Editing a minibinder against a DUF2288 domain-containing protein

The target is a DUF2288 domain-containing protein: MSSPQSPEEIKAKLNLETSRIHWHELQTYYARGQVVRVAPELDLLNVAAQLAADNKAQFEHWMSGGQVGEVAPDLARAWYDRNAELWAVVIAPWVLVQDRSGERLH

The starting binder is: SNKKSASDILYKYFRKDASEDIYKKLNEALDRAEDMDDDEAAEKLKKIIEENKNDEISEETIERFYFYVEVYLKEREKRRKRKKQ

Predicted complex (target, then binder):
């Protein structure tokens, strides 16, 4: 798909690409409250697509059910301690992350 | 349009208890710490947090910013030790 987007959007995608990223690279986004946790049973790309499509009702459902939400401080510290490798997708200003360590280790 | 968006829902969850003025100060200080990449910038961020922690800043927001400062200082100290050796 061709995009009229600027080089700045490409730069934002450097952290995205639905690729693996280490927690230490996300620390400043976490501090700003921009990191969104996505439960491992959800499809990260689908969640990102629904955010981009502005599907309010879907997000209300996921957040009330605890499947999408903040990264709790104790979880963030655990991810920092092992420099967890996470799947990440950027829908600016949000960075959606998902821990698939069990799947990735196989 | 004035309809709520998915992004507005996230903003409510993540920023619900912070004064706009104080949150602005914290974000600006964090921006400078990222740009300057030095210990002095991180200490200034810590100072802003301490000066405002008894105001309307939520405990979660305070914890996130202090965690950033803690990590920032630890990582820079590790790099200094390696460079001196």
């Amino acid at each position: 798909m061709s995009s009229p987007q600027s080089p700045e959007e490409i730069k934002a995608k450097l952290n995205l690409e639905t690729s693996r990223i280490h927690w230490h690279e996300l620390q400043t986004y976490y501090a700003r409250g921009q990191v969104v946790r996505v439960a491992p049973e959800l499809d990260l790309l689908n969640v990102a697509a629904q955010l981009a499509a502005d599907n309010k009702a879907q997000f209300e459902h996921w957040m009330s059910g605890g499947q999408v939400g903040e990264v709790a401080p104790d979880l963030a510290r655990a991810w920092y301690d092992r420099n967890a490798e996470l799947w990440a997708v950027v829908i600016a200003p949000w960075v959606l992350v998902q821990d698939r360590s069990g799947e990735r280790l196989h | 349009s004035n309809k709520k968006s998915a992004s507005d829902i996230l903003y409510k969850y993540f920023r619900k208890d912070a004064s706009e003025d104080i949150y602005k100060k914290l974000n600006e200080a964090l921006d400078r710490a990222e740009d300057m990449d030095d210990d002095e910038a991180a200490e200034k961020l810590k100072k802003i947090i301490e000066e405002n922690k008894n105001d309307e800043i939520s405990e979660e927001t305070i914890e996130r910013f202090y965690f950033y400062v803690e990590v920032y200082l630890k990582e820079r100290e590790k790099r200094r030790k390696r460079k001196k050796q």

Every structure and every change in binding described here is computed, not measured.

1. Would L to I at binder position 30 make binding weaker or stronger than in the starting design, our first baseline? Probably neither; the two are predicted to be roughly equal. In the binder's second helix, L30 rests against target R32. Isoleucine, similarly sized and just as hydrophobic, keeps that contact and also reaches target A31. The baseline stays.

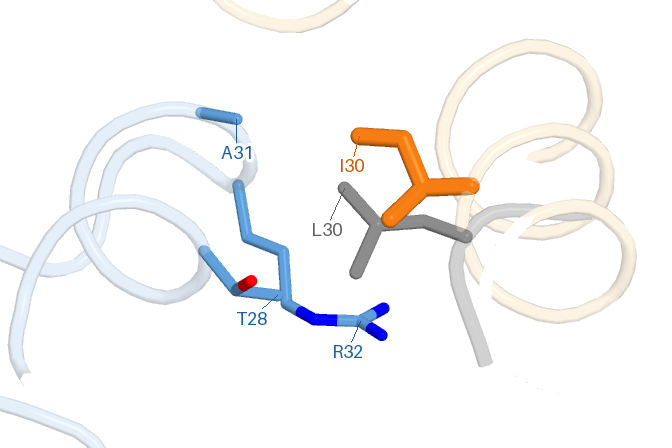
L to I at position 30, with the old side chain gray, the new one orange, and target T28, A31 and R32 blue. These views use one predicted model apiece and draw its polar contacts as dashes; only those that persist from model to model count as bonds in the text.

2. What is the call on A to M at position 6: keep, cut or indifferent? Cut; predicted binding worsens. Binder A6, in the first helix, sits against target D54 and F59, with a backbone hydrogen bond to D54. The mutant cannot be placed reliably on the target, which suggests too little room for methionine's long side chain.

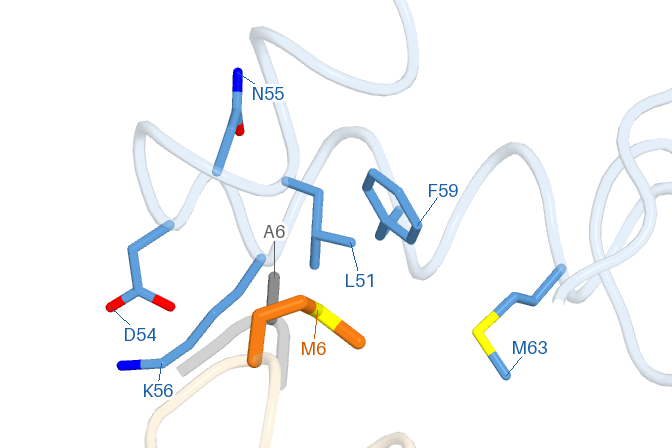
A to M at position 6, with target L51, D54 and F59.

3. Is binding lower or higher after F to A at position 14? Neither; the prediction is essentially the same. Binder F14, in the first helix, covers target G33, V36, G69, E70 and W94, a patch alanine only grazes. Meanwhile, target R32 trades binder L30 and D31 for E20 and Y23. The ring appears dispensable despite its broad contact, though the baseline retains it.

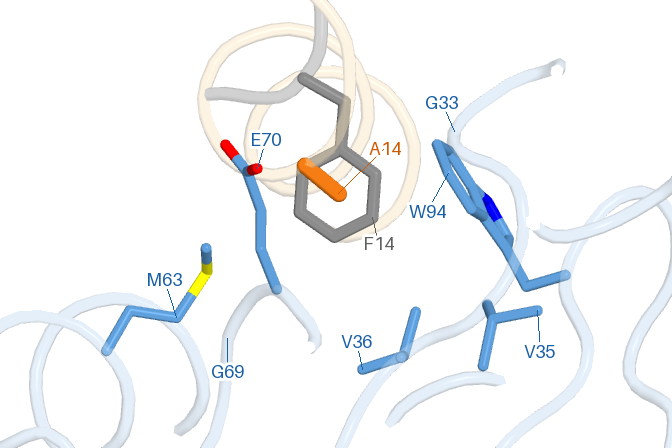
F to A at position 14, with target G33, V36, E70 and W94.

4. Does D to I at position 31 hurt binding? No, modelled binding is essentially unchanged. Binder D31, in the second helix, forms a salt bridge with target R32, while isoleucine finds no lasting partner. That charge pair seems to contribute little, and the edit is not carried forward.

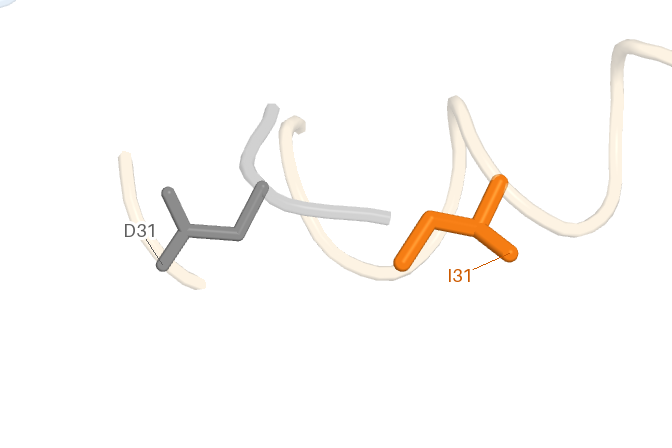
D to I at position 31, with the two binders overlaid and no target residue near enough to draw.

5. Would the mutant with F to L at position 67 bind more weakly or more strongly than the baseline? Most likely neither, by the prediction. Binder F67, in the fourth helix, lies against target Q27, A76, R77 and Y80. Leucine holds on to only A76 and R77, apparently enough nonpolar contact to stand in for the ring. The baseline is unchanged.

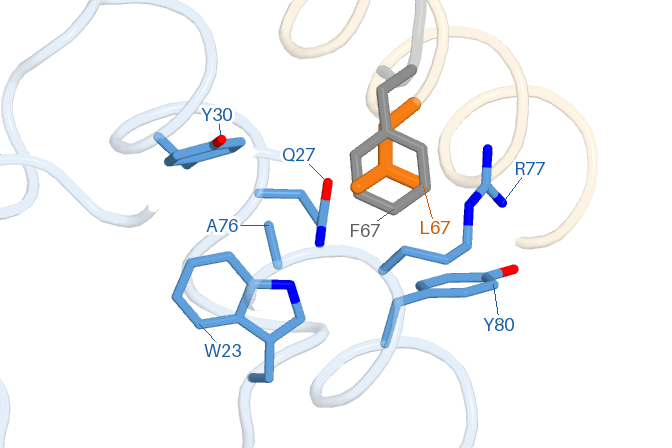
F to L at position 67, with target Q27, A76, R77 and Y80.

6. Keep, cut or indifferent: where does F to R at position 14 fall? Cut; computed binding is far worse. The ring's contacts around target V36 and W94 give way to no dependable arrangement. Since alanine is tolerated here, the likely trouble is the cost of pushing a long, charged side chain into a largely nonpolar patch.

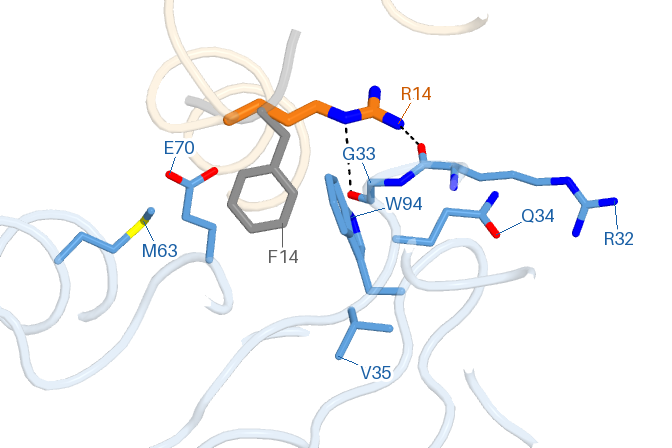
F to R at position 14, with target G33, M63, E70 and W94.

7. Does binding end up lower or higher with E to D at position 63? Neither; it is predicted to stay about level. Binder E63, in the fourth helix, touches target P73. Aspartate has the same charge but is a carbon shorter, and it loses that contact at no apparent cost. The baseline keeps glutamate.

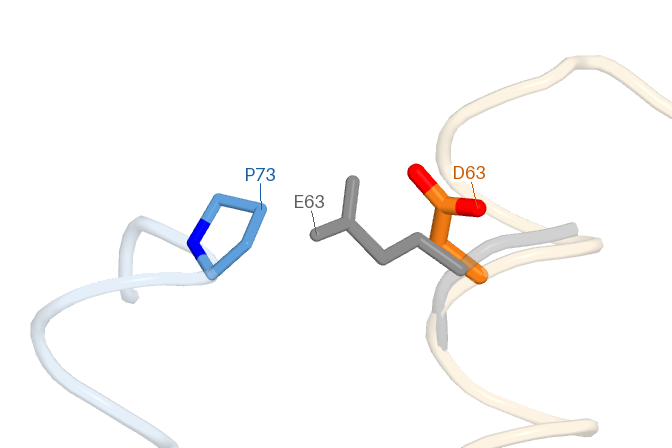
E to D at position 63, with target P73.

8. Is binding harmed by Y to F at position 13? No, it is expected to be much the same. Either ring on the binder's first helix leans on target M63, so the hydroxyl looks unnecessary. Target R32 again switches to binder E20 and Y23, as in mutant 3. The edit is not adopted.

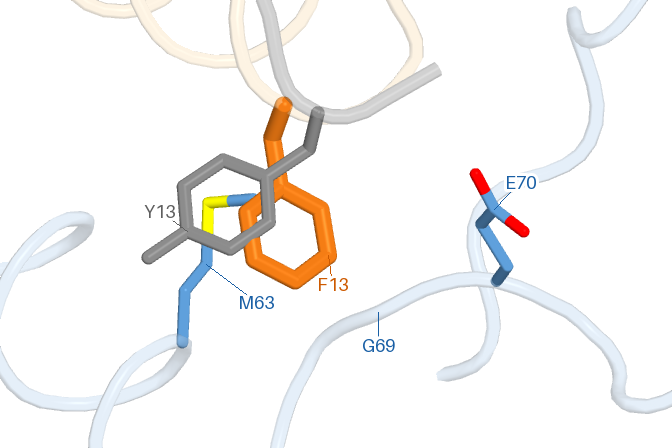
Y to F at position 13, with target M63, G69 and E70.

9. Would N to Q at position 27 give a weaker or a stronger binder? Weaker, the prediction says, so asparagine stays. Binder N27, in the second helix, only brushes target R32, yet with the longer glutamine the binder has no well-defined position on the target. So faint a contact does not explain the loss.

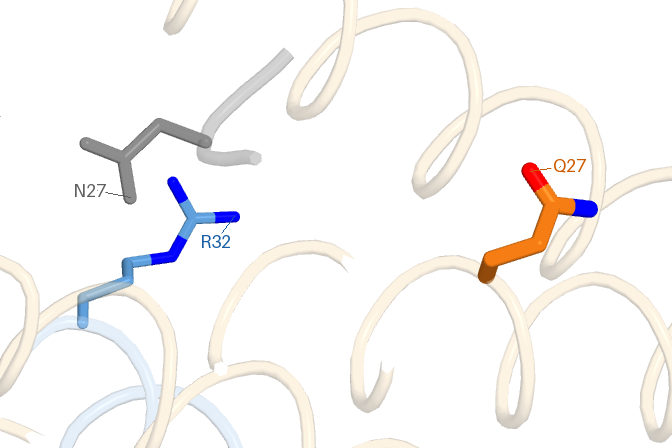
N to Q at position 27, with the two binders overlaid beside target R32.

10. Is F to T at position 67 one to keep, to cut or to shrug at? Cut; modelled binding worsens. Binder F67 spans target Q27, A76, R77 and Y80, whereas the mutant yields no convincing complex. Given that leucine suffices, threonine is probably too small or too polar to cover this surface, and it also suits helices less well.

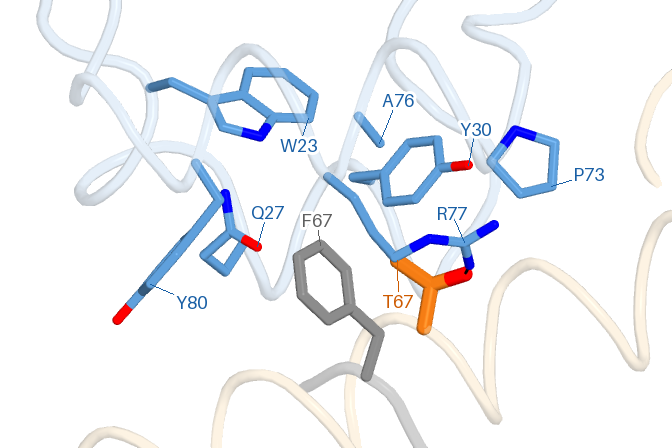
F to T at position 67, with target Q27, A76, R77 and Y80.

11. After L to E at position 30, is binding lower or higher? Higher, as computed, and this mutant becomes the baseline. Glutamate gives up leucine's contact with target R32 and makes no stable one itself. Target R32 leaves binder D31 for a salt bridge with E20, binder Y23 settles against target A31 and R32, and binder E34 lets go of target T28. Mutants 3 and 8 show a similar shift without a gain, so the contacts do not fully explain this one.

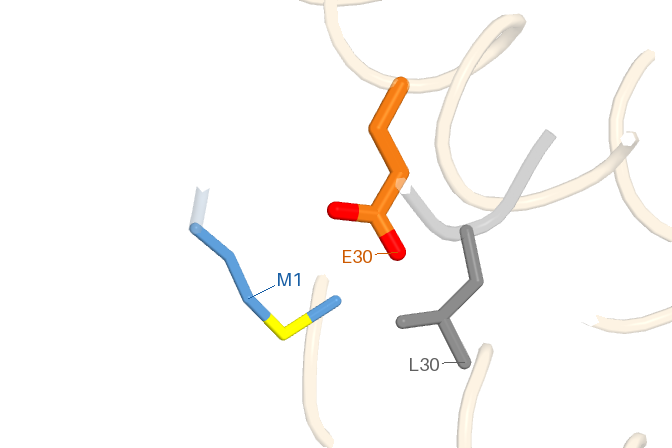
L to E at position 30, with the two binders overlaid beside target M1.

12. Does E to L at position 20 hurt the new baseline's binding? Yes, it is predicted to, and the edit is dropped. Binder E20, in the second helix, now supplies the salt bridge to target R32. Uncharged leucine cannot, and the binder's placement becomes uncertain, suggesting that this pairing matters.

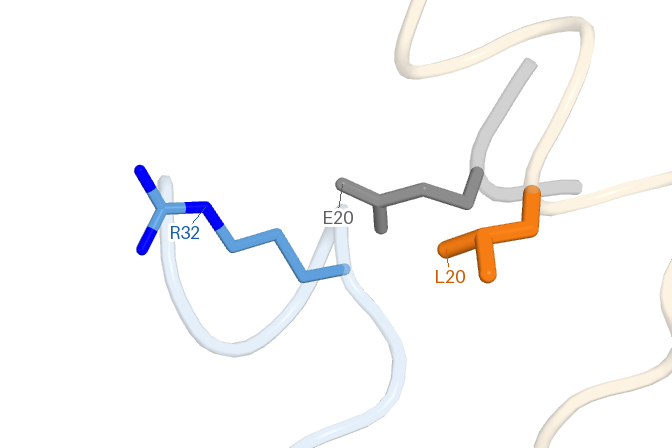
E to L at position 20, with target R32.

13. Would Y to A at position 13 weaken binding or strengthen it? Probably neither; the computed result is roughly equal. Binder Y13 lies on target M63, while alanine merely skims target M63 and E70. Together with mutant 8, this implies that neither hydroxyl nor ring is essential. The baseline stands.

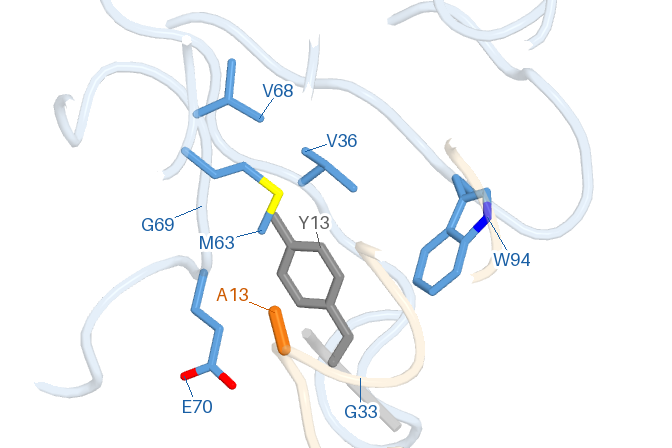
Y to A at position 13, with target M63, G69 and E70.

14. What is the verdict on R to S at position 64: keep, cut or indifferent? Cut; binding is expected to worsen. From the fourth helix, binder R64 lies against target Y30 and A31 and hydrogen bonds to their backbone. Serine is presumably too short to do the same, and no trustworthy bound structure emerges.

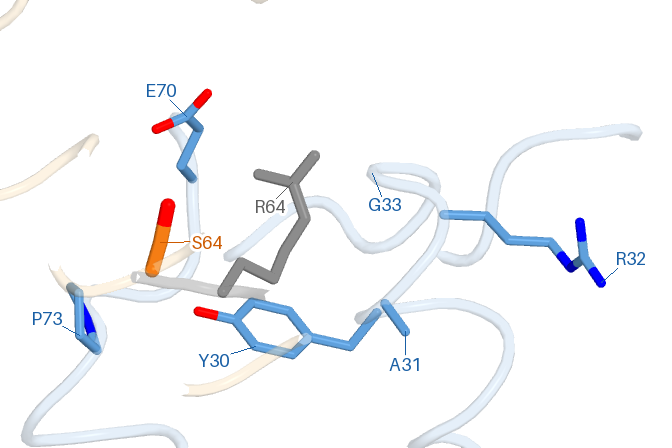
R to S at position 64, with target Y30, A31 and R32.

15. Does F to Y at position 67 leave binding lower or higher? Far higher, in the prediction, and the edit joins E30 in the baseline. Tyrosine preserves the ring's contacts with target Y30, A76, R77 and Y80, rests against target Q27 as well, and hydrogen bonds to target W23 and Q27. The added hydroxyl likely satisfies polar groups beside the ring without sacrificing any packing.

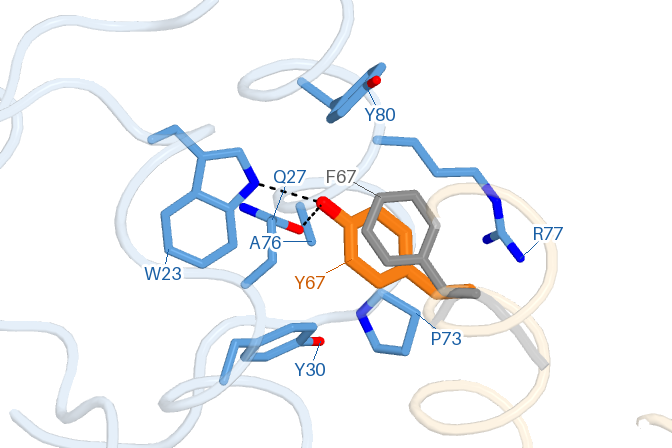
F to Y at position 67, with target W23, Q27, Y30 and Y80.

16. Does binding suffer from K to D at position 74? Yes, predicted binding falls, so lysine stays. Binder K74, in the fourth helix, lies along target Y80. Aspartate keeps that contact and even adds a hydrogen bond to it. One possible cause of the loss is the negative charge it brings near target D81.

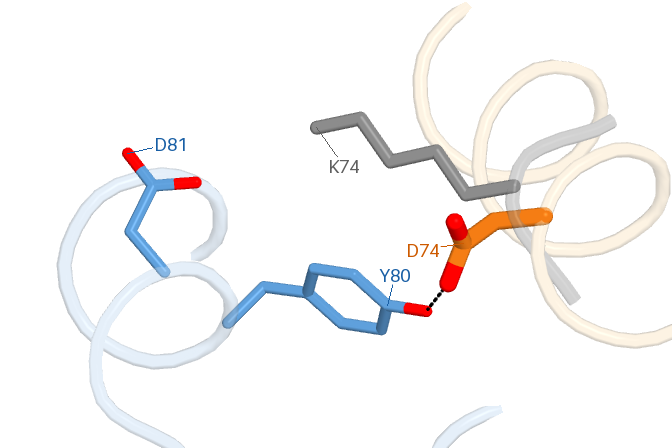
K to D at position 74, with target Y80 and D81.

17. Would E to D at position 63 make the present baseline bind more weakly or more strongly? More strongly, by the prediction, and the edit is kept. Like glutamate, binder D63 touches target P73, and it adds a salt bridge to target R77 that seems to outweigh the like charge of nearby target D74. The same edit is neutral in mutant 7, so its value appears to depend on binder E30, Y67 or both.

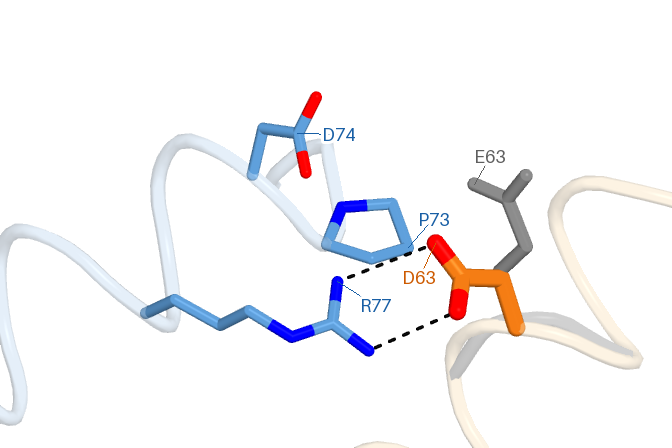
E to D at position 63, with target P73, D74 and R77.

The best design overall carries L to E at position 30, F to Y at position 67 and E to D at position 63, and is predicted to bind far better than the start: SNKKSASDILYKYFRKDASEDIYKKLNEAEDRAEDMDDDEAAEKLKKIIEENKNDEISEETIDRFYYYVEVYLKEREKRRKRKKQ

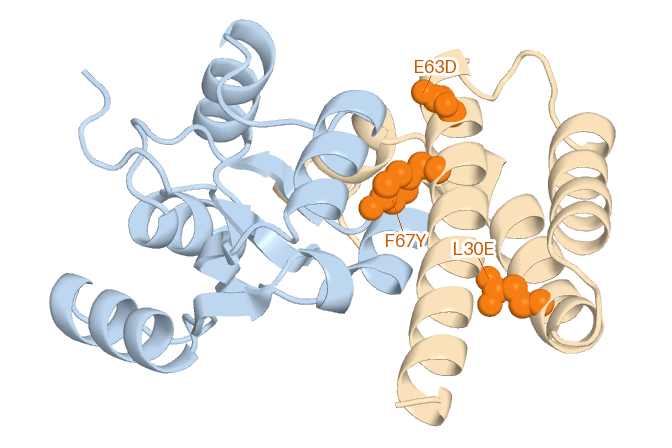
The final complex, with the target pale blue, the binder pale orange and the side chains that differ from the start as orange spheres.

What does this target want from a binder? On the fourth helix, the predictions favor tyrosine at position 67, combining ring packing with hydrogen bonds to target W23 and Q27. They also favor a long arginine at 64 to reach the target's backbone and, alongside binder E30 and Y67, aspartate at 63 to pair with target R77. On the second helix, they prefer an acid at 20 for target R32 and glutamate over leucine at 30. On the first, they favor a small residue at 6. Binder L10 sits among target V36, L51, F59, M63 and W94 and looks like a hydrophobic anchor, though no mutant tests it. The binder's rings at 13 and 14 can each be spared individually.

The predictions argue against a long side chain at binder position 6, leucine at 20, glutamine at 27, serine at 64, threonine at 67, aspartate at 74 and, most strongly, arginine at 14.